# Mutating a nanobody against a Salmonella DUF2622 protein

A lone histidine sits among phenylalanines, tyrosines and serines on a mostly helical face of the target, a DUF2622 domain-containing protein from Salmonella enterica. The binder is a 120-residue nanobody. All structures and binding changes here are computed from modelled interfaces, not measured.

Target sequence: MAKYIVRVELHGADDPEPYEVLHKFMLKYGFLKSLPVDGGDYPLPTAEYYIEHDSFDEISFYAHSSASVATAGIRMGFEILFSELKSVTLETTPPSPPQTIRC

Starting nanobody: QVQLVESGGGLVQAGGSLRLSCAASGSNFKVLDMGWYRQAPGKQREVVATSLPRGITYYADSVKGRFTISRDNDKNTVDLQMNNLKPEDTADYYCRAFVRLSRGNYEDYWGQGTQVTVSS

Predicted structure:
Amino acid sequence: MAKYIVRVELHGADDPEPYEVLHKFMLKYGFLKSLPVDGGDYPLPTAEYYIEHDSFDEISFYAHSSASVATAGIRMGFEILFSELKSVTLETTPPSPPQTIRC
Amino acid sequence: QVQLVESGGGLVQAGGSLRLSCAASGSNFKVLDMGWYRQAPGKQREVVATSLPRGITYYADSVKGRFTISRDNDKNTVDLQMNNLKPEDTADYYCRAFVRLSRGNYEDYWGQGTQVTVSS
């Protein structure tokens, strides 16, 4: 399986609703809003998702379908960036020591 | 090319039921991302329910538990069973098909719509 970070930008989205629809569909397709590191989940930066999958063609379709649904009621464009990962490091802005995270 | 024809709309009293049907032609139906959307007067079009390949479904929170989407790959139809209808469900209902032809090349097809009116 390959590992991907997928970033979706919805053009002209001043309201949060298109991104809320996007998030629901990305989750239904198996995308995560967090990284599964050290057996736990770390939140990803806004509008970024993680997925492990055998087929880039399928995740490309899933992300495009999700963005298309999110923007179908509004005449908005979108852009999607796919990054296949060799390794992943997440750094957060903690006010306190990192929490224990479980898978 | 995909052509979509909706049917089943009409006038119904609150608490009643309707079944919408969307017939698709002109493409390999089982690979289509199918859905029902609605648009009430003065509002933006919104997703109601989707039926994705491999049996994945989605429902808007406002219809969850009341509406059921179903797909028939033999008849090339996607149906929306709408139960316990409310006046706020009054809208034009549209069938949509979405398909990937190749990387970065997607097609988006809409039906002409069918009107649902729910009276109090």

Numbering runs sequentially along each chain and follows no antibody scheme. Each step mutates the best design so far and is compared with it.

## Step 1: F98M

The binder's Phe98 lies in CDR3. The starting design has no reliable pose, so its contacts are unknown. Is the effect of F98M on affinity positive, negative, or null?

Prediction: Positive, and the mutation is carried forward. Met98 rests against the target's Ser68. A slim, flexible side chain probably fits where a rigid ring does not.

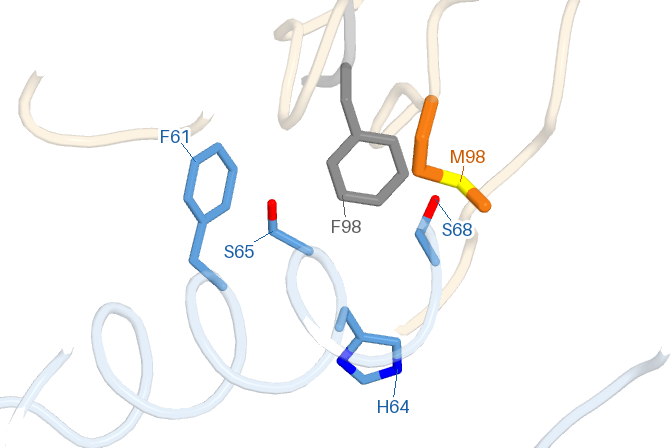
F98M near Phe61, His64, Ser65 and Ser68, with the old side chain gray, the new one orange and target residues blue. Throughout, dashed lines are the polar contacts of just the one model drawn; a bond that most other predictions lack is treated as absent in the text.

## Step 2: D33N

In CDR1, Asp33 hydrogen-bonds to the target's Ser65 and Ser68 and touches Val69. Is D33N a gain, a loss, or neutral for binding?

Prediction: A gain, so Asn33 stays. It packs against Ser65 and hydrogen-bonds to both its side chain and backbone. The binder's Tyr58 picks up Val69, while its Arg96 leaves the target's Ala72. A neutral amide can donate to a backbone carbonyl and is likely easier to bury than a charge.

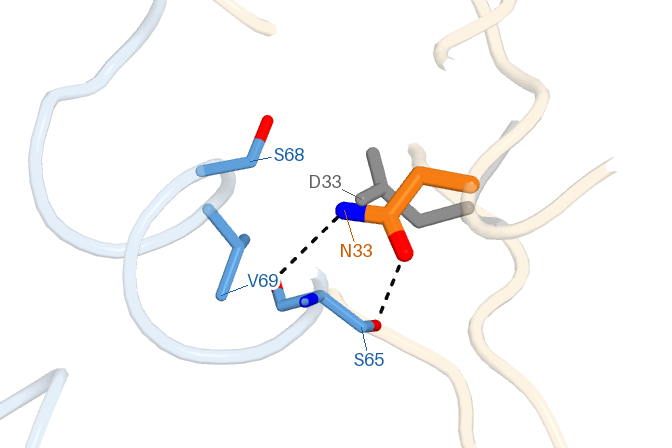
D33N beside the target's Ser65, Ser68 and Val69.

## Step 3: Y106I

Tyr106, in CDR3, hydrogen-bonds to the target's Ser60 and lies against His64. What is the call on Y106I: keep, cut, or indifferent?

Prediction: Cut; binding worsens sharply. Ile106 still touches His64 but cannot bond to Ser60. The binder's Leu32 loses His64 and Ser65, and Asn33 loses its bond to the Ser65 backbone. A branched side chain seems a poor substitute for a flat ring.

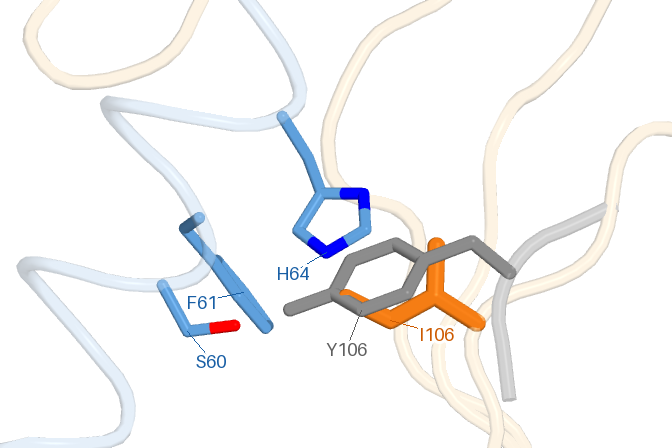
Y106I with the target's Ser60, Phe61 and His64.

## Step 4: M98F

Met98 contacts the target's Ser68, and M98F restores the original residue, now with Asn33 present. Would it be worth keeping for binding?

Prediction: No, binding declines steeply. The model no longer settles on a pose, suggesting that Asn33 cannot compensate for a ring at position 98.

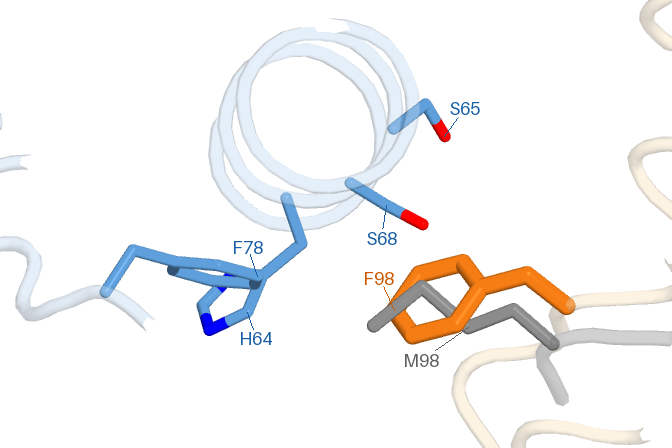
M98F near the target's His64, Ser65, Ser68 and Phe78.

## Step 5: Y106S

Y106S replaces the tyrosine that meets the target's Ser60 and His64 with a small hydroxyl-bearing residue. Is the effect on affinity positive, negative, or null?

Prediction: Strongly negative. No dependable pose emerges. Serine is presumably too short to cover His64 as the ring does.

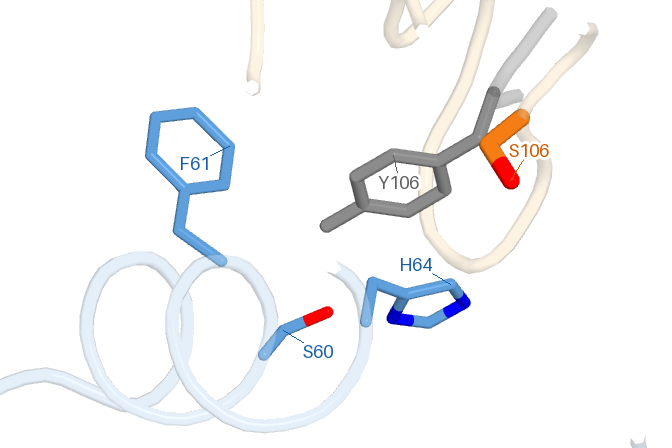
Y106S with the target's Ser60, Phe61 and His64.

## Step 6: L52I

Leu52, in CDR2, nestles against the target's Phe25, Tyr29 and Val69. Does its isomer, in L52I, count as a gain, a loss, or neutral?

Prediction: A large loss. Ile52 keeps Phe25 and Tyr29 but misses Val69. The binder's Asn33 and Pro53 stop packing on Ser65, and Asn33 loses its bond to that residue's backbone. Branching nearer the main chain probably spoils a close fit.

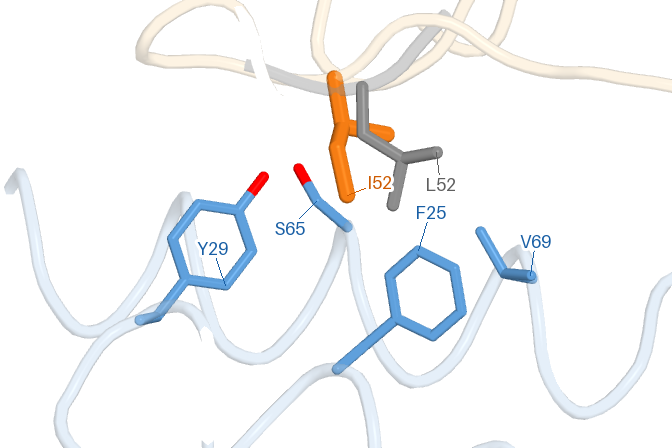
L52I among the target's Phe25, Tyr29, Ser65 and Val69.

## Step 7: V31Y

Val31, in CDR1, only grazes the target's Phe61. Keep, cut, or indifferent on V31Y?

Prediction: Indifferent; binding is about flat, and Val31 stays. Tyr31 packs against the target's Asp57 and Phe61, and the pose shifts. The binder's Gln44, Val47 and Thr50 reach Ile74, Val69 and Phe25 respectively, while its Leu32 leaves Phe61, His64 and Ser65. Gains and losses appear to cancel.

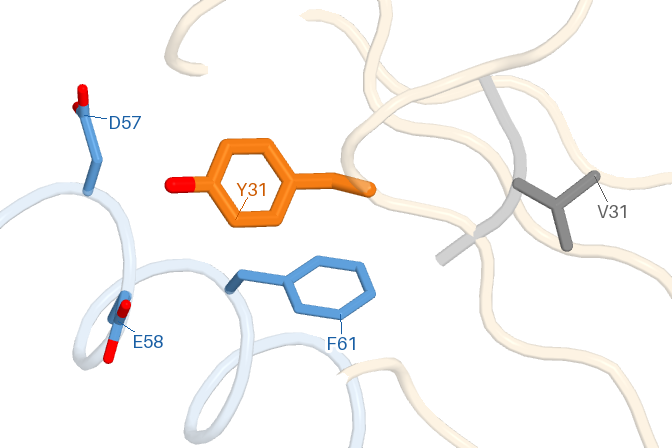
V31Y near the target's Asp57, Glu58 and Phe61, with the old binder laid onto the new pose.

## Step 8: Y106R

Y106R puts a long, positive side chain where tyrosine meets the target's Ser60 and His64. Is it worth adopting for binding?

Prediction: No, binding falls sharply. The model cannot place the binder with confidence. Length and hydrogen-bond donors apparently do not replace an aromatic ring.

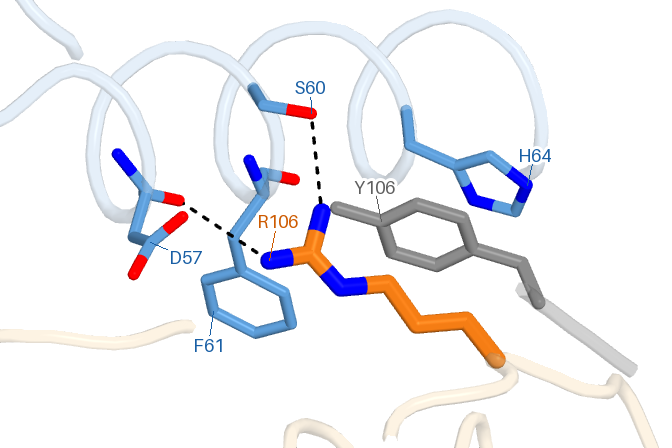
Y106R with the target's Asp57, Ser60, Phe61 and His64.

## Step 9: L52Y

L52Y brings a ring into the spot where leucine touches the target's Phe25, Tyr29 and Val69. Is the effect on affinity positive, negative, or null?

Prediction: Strongly negative. The pose becomes uncertain. Despite its aromatic neighbours, tyrosine is probably too bulky here.

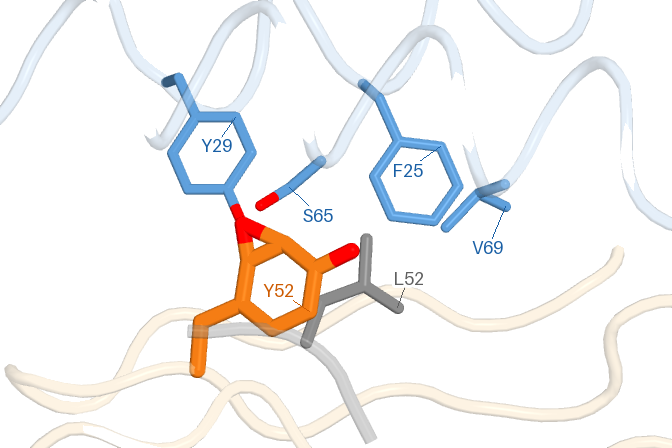
L52Y among the target's Phe25, Tyr29, Ser65 and Val69.

## Step 10: M98R

M98R swaps the methionine on the target's Ser68 for another flexible residue, this one charged. Gain, loss, or neutral for binding?

Prediction: A large loss. No reliable pose is found. With phenylalanine also disfavoured, the position seems to need a side chain both slender and uncharged.

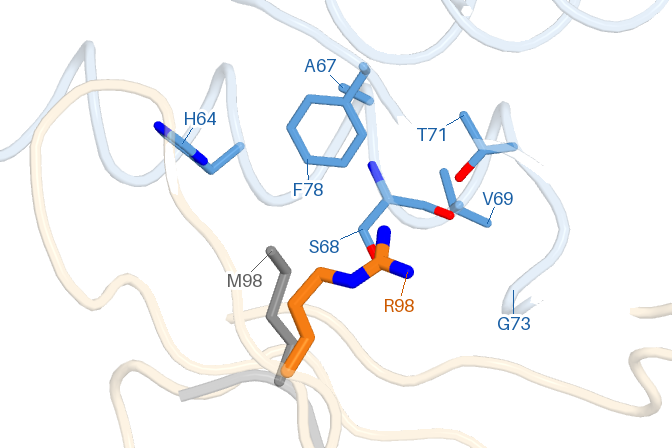
M98R near the target's His64, Ser68, Val69 and Phe78, with the variant laid onto the earlier design's pose.

## Step 11: Y106T

Y106T offers a hydroxyl and a methyl in place of the tyrosine on the target's Ser60 and His64. Keep, cut, or indifferent?

Prediction: Cut; binding is much worse. The binder again lacks a settled pose. Like serine and isoleucine, threonine has no broad flat face, which may be the shared problem.

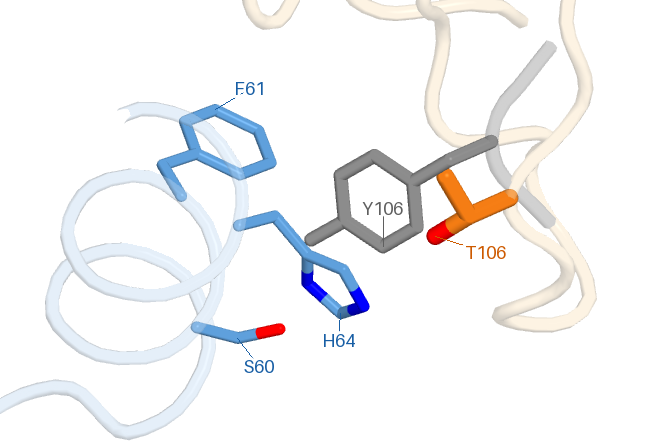
Y106T with the target's Ser60, Phe61 and His64.

## Step 12: P53L

Pro53, in CDR2, sits among the target's Tyr29, Phe61, Tyr62 and Ser65, and its backbone hydrogen-bonds to Tyr29. Would P53L be worth keeping for binding?

Prediction: No, binding declines. Leu53 retains that bond and the aromatic contacts, but both it and the binder's Leu32 lose Ser65. A new salt bridge from the binder's Arg100 to the target's Asp57, and Tyr106 packing on Phe61, do not compensate. Compact proline may let the loop sit closer.

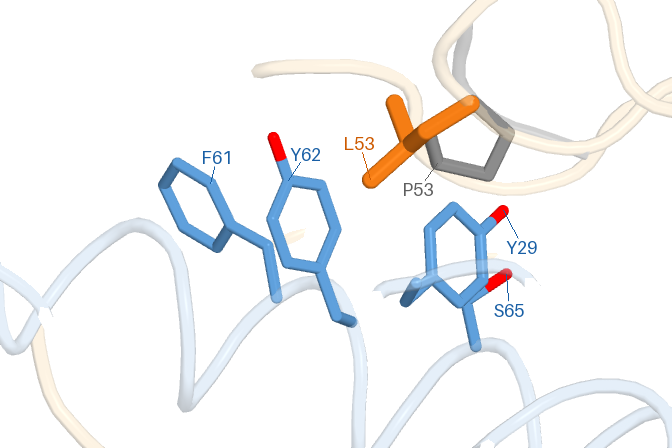
P53L among the target's Tyr29, Phe61, Tyr62 and Ser65.

## Step 13: R54N

Arg54, in CDR2, leans on the target's Tyr62. Is the effect of R54N on affinity positive, negative, or null?

Prediction: Negative. Asn54 hydrogen-bonds to Tyr62 instead, and the pose moves. The binder's Gln44 reaches Gly73 and its Val47 reaches Phe25 and Val69, but its Leu32 loses Phe61, His64 and Ser65. Step 7 makes a similar trade at no clear cost, so losing arginine's packing may be the difference.

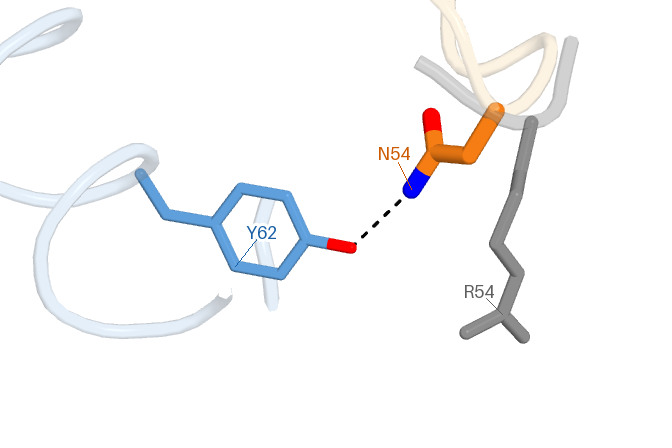
R54N beside the target's Tyr62, with the old binder laid onto the new pose.

## Step 14: N33G

Asn33 packs on and hydrogen-bonds to the target's Ser65, and N33G removes its side chain. Gain, loss, or neutral for binding?

Prediction: A large loss. Gly33 makes no lasting contact, while the binder's Leu32 loses Ser65 and its Arg100 loses Phe61. The amide probably anchors this region.

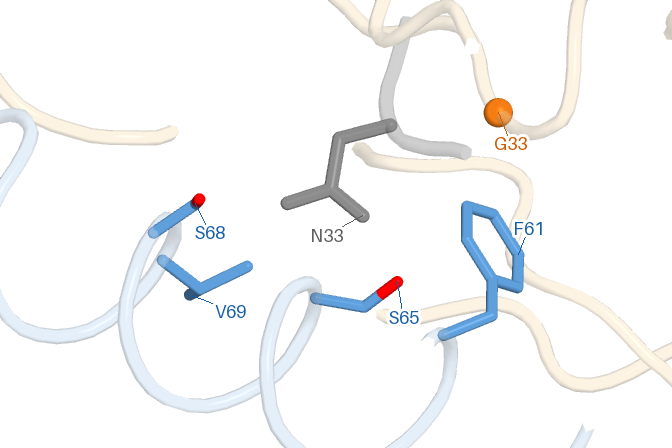
N33G near the target's Phe61, Ser65, Ser68 and Val69.

## Step 15: T57A

The binder's Thr57, in CDR2, only brushes the target's Phe25. Keep, cut, or indifferent on T57A?

Prediction: Keep; binding improves, and Ala57 is carried forward. It too just skims Phe25, and the binder's Arg96 loses a hydrogen bond to Ser68. The contacts do not explain the gain.

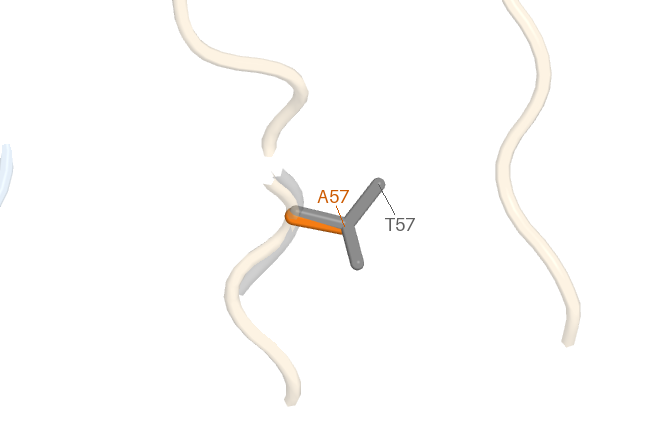
T57A, with no target residue close enough to be drawn.

## Step 16: Y106F

Y106F removes the hydroxyl from the tyrosine that bonds to the target's Ser60 and packs on His64. Is it worth adopting for binding?

Prediction: Not especially; binding barely changes, and Tyr106 stays. Phe106 holds His64 without bonding to Ser60, and the binder's Arg100 loses its bond to the target's Asp57 backbone. Set beside the other substitutions here, this points to the ring as the part that matters.

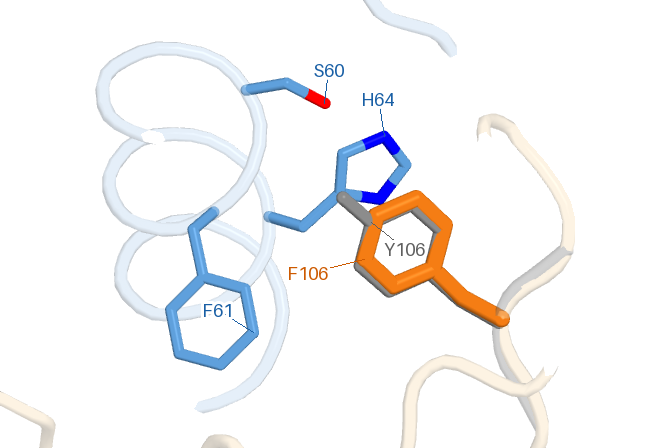
Y106F with the target's Ser60, Phe61 and His64.

## Step 17: L52V

L52V shortens the side chain that spans the target's Phe25, Tyr29 and Val69. Is the effect on affinity positive, negative, or null?

Prediction: Strongly negative. Val52 reaches only Phe25. The binder's Asn33 gains a bond to Ser68 but stops packing on Ser65, while its Arg54 and Tyr58 pick up Tyr29 and Val21 respectively. Like isoleucine, valine misses Val69, so leucine's shape seems to matter beyond its hydrophobicity.

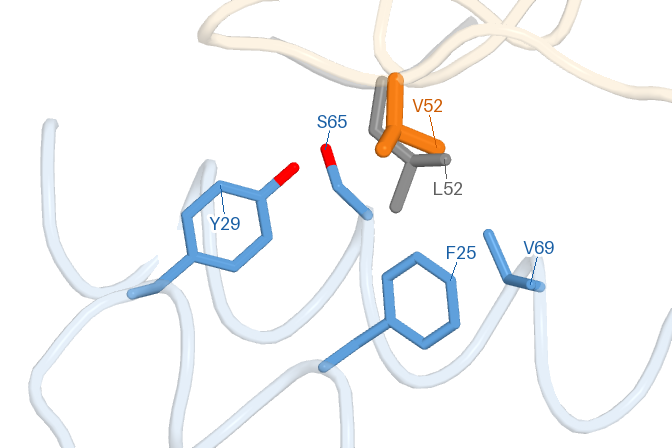
L52V among the target's Phe25, Tyr29, Ser65 and Val69.

## Step 18: I56L

Ile56, in CDR2, lies across the target's Phe25, Lys28 and Tyr29. Is I56L a gain, a loss, or neutral for binding?

Prediction: A gain, and the mutation is kept. Leu56 touches the same residues, while the binder's Leu52 loses Tyr29. Leucine may fit the helix surface better, though the contacts alone do not show why.

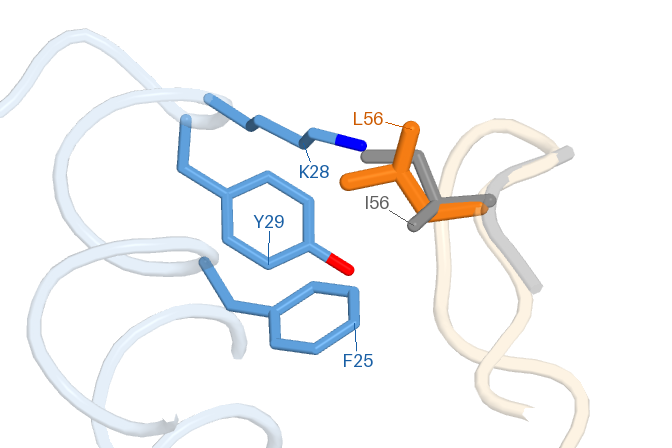
I56L against the target's Phe25, Lys28 and Tyr29.

## The resulting design

The best design overall combines F98M, D33N, T57A and I56L. It is predicted to bind far better than the start, with a confidently modelled interface.

Final nanobody: QVQLVESGGGLVQAGGSLRLSCAASGSNFKVLNMGWYRQAPGKQREVVATSLPRGLAYYADSVKGRFTISRDNDKNTVDLQMNNLKPEDTADYYCRAMVRLSRGNYEDYWGQGTQVTVSS

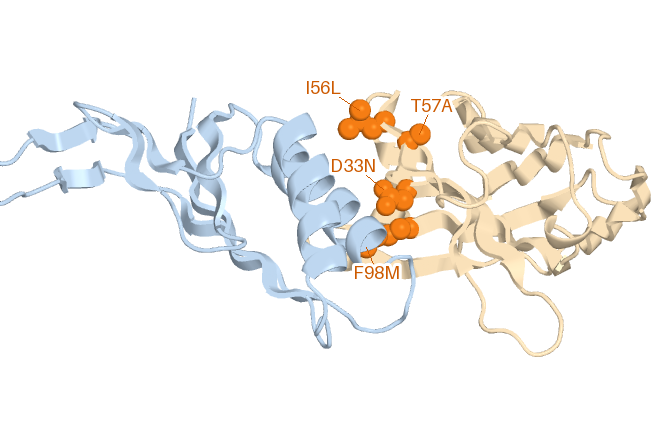
The whole final complex, with the target pale blue, the binder pale orange and side chains that differ from the start as orange spheres.

## What this target wants

On the target's Phe25, Tyr29 and Val69 patch, the predictions favor precisely shaped hydrophobic residues: leucine at binder positions 52 and 56, with Tyr58 alongside and alanine at 57. They favor proline at 53, among the target's aromatic rings, and arginine at 54, against Tyr62.

Along the neighbouring helix, they favor asparagine at binder position 33 for Ser65, methionine at 98 for Ser68, and an aromatic ring at 106 for His64, its hydroxyl optional. The binder's Lys30 and Leu32 cover Phe61, and its Arg100 and Arg103 engage the target's Asp57, though none of these is mutated here.

The predictions argue against isoleucine, valine or tyrosine at 52, aspartate or glycine at 33, phenylalanine or arginine at 98, and every non-aromatic residue tried at 106. They also caution against chasing a new salt bridge or hydrogen bond at the expense of close packing around the target's Ser65.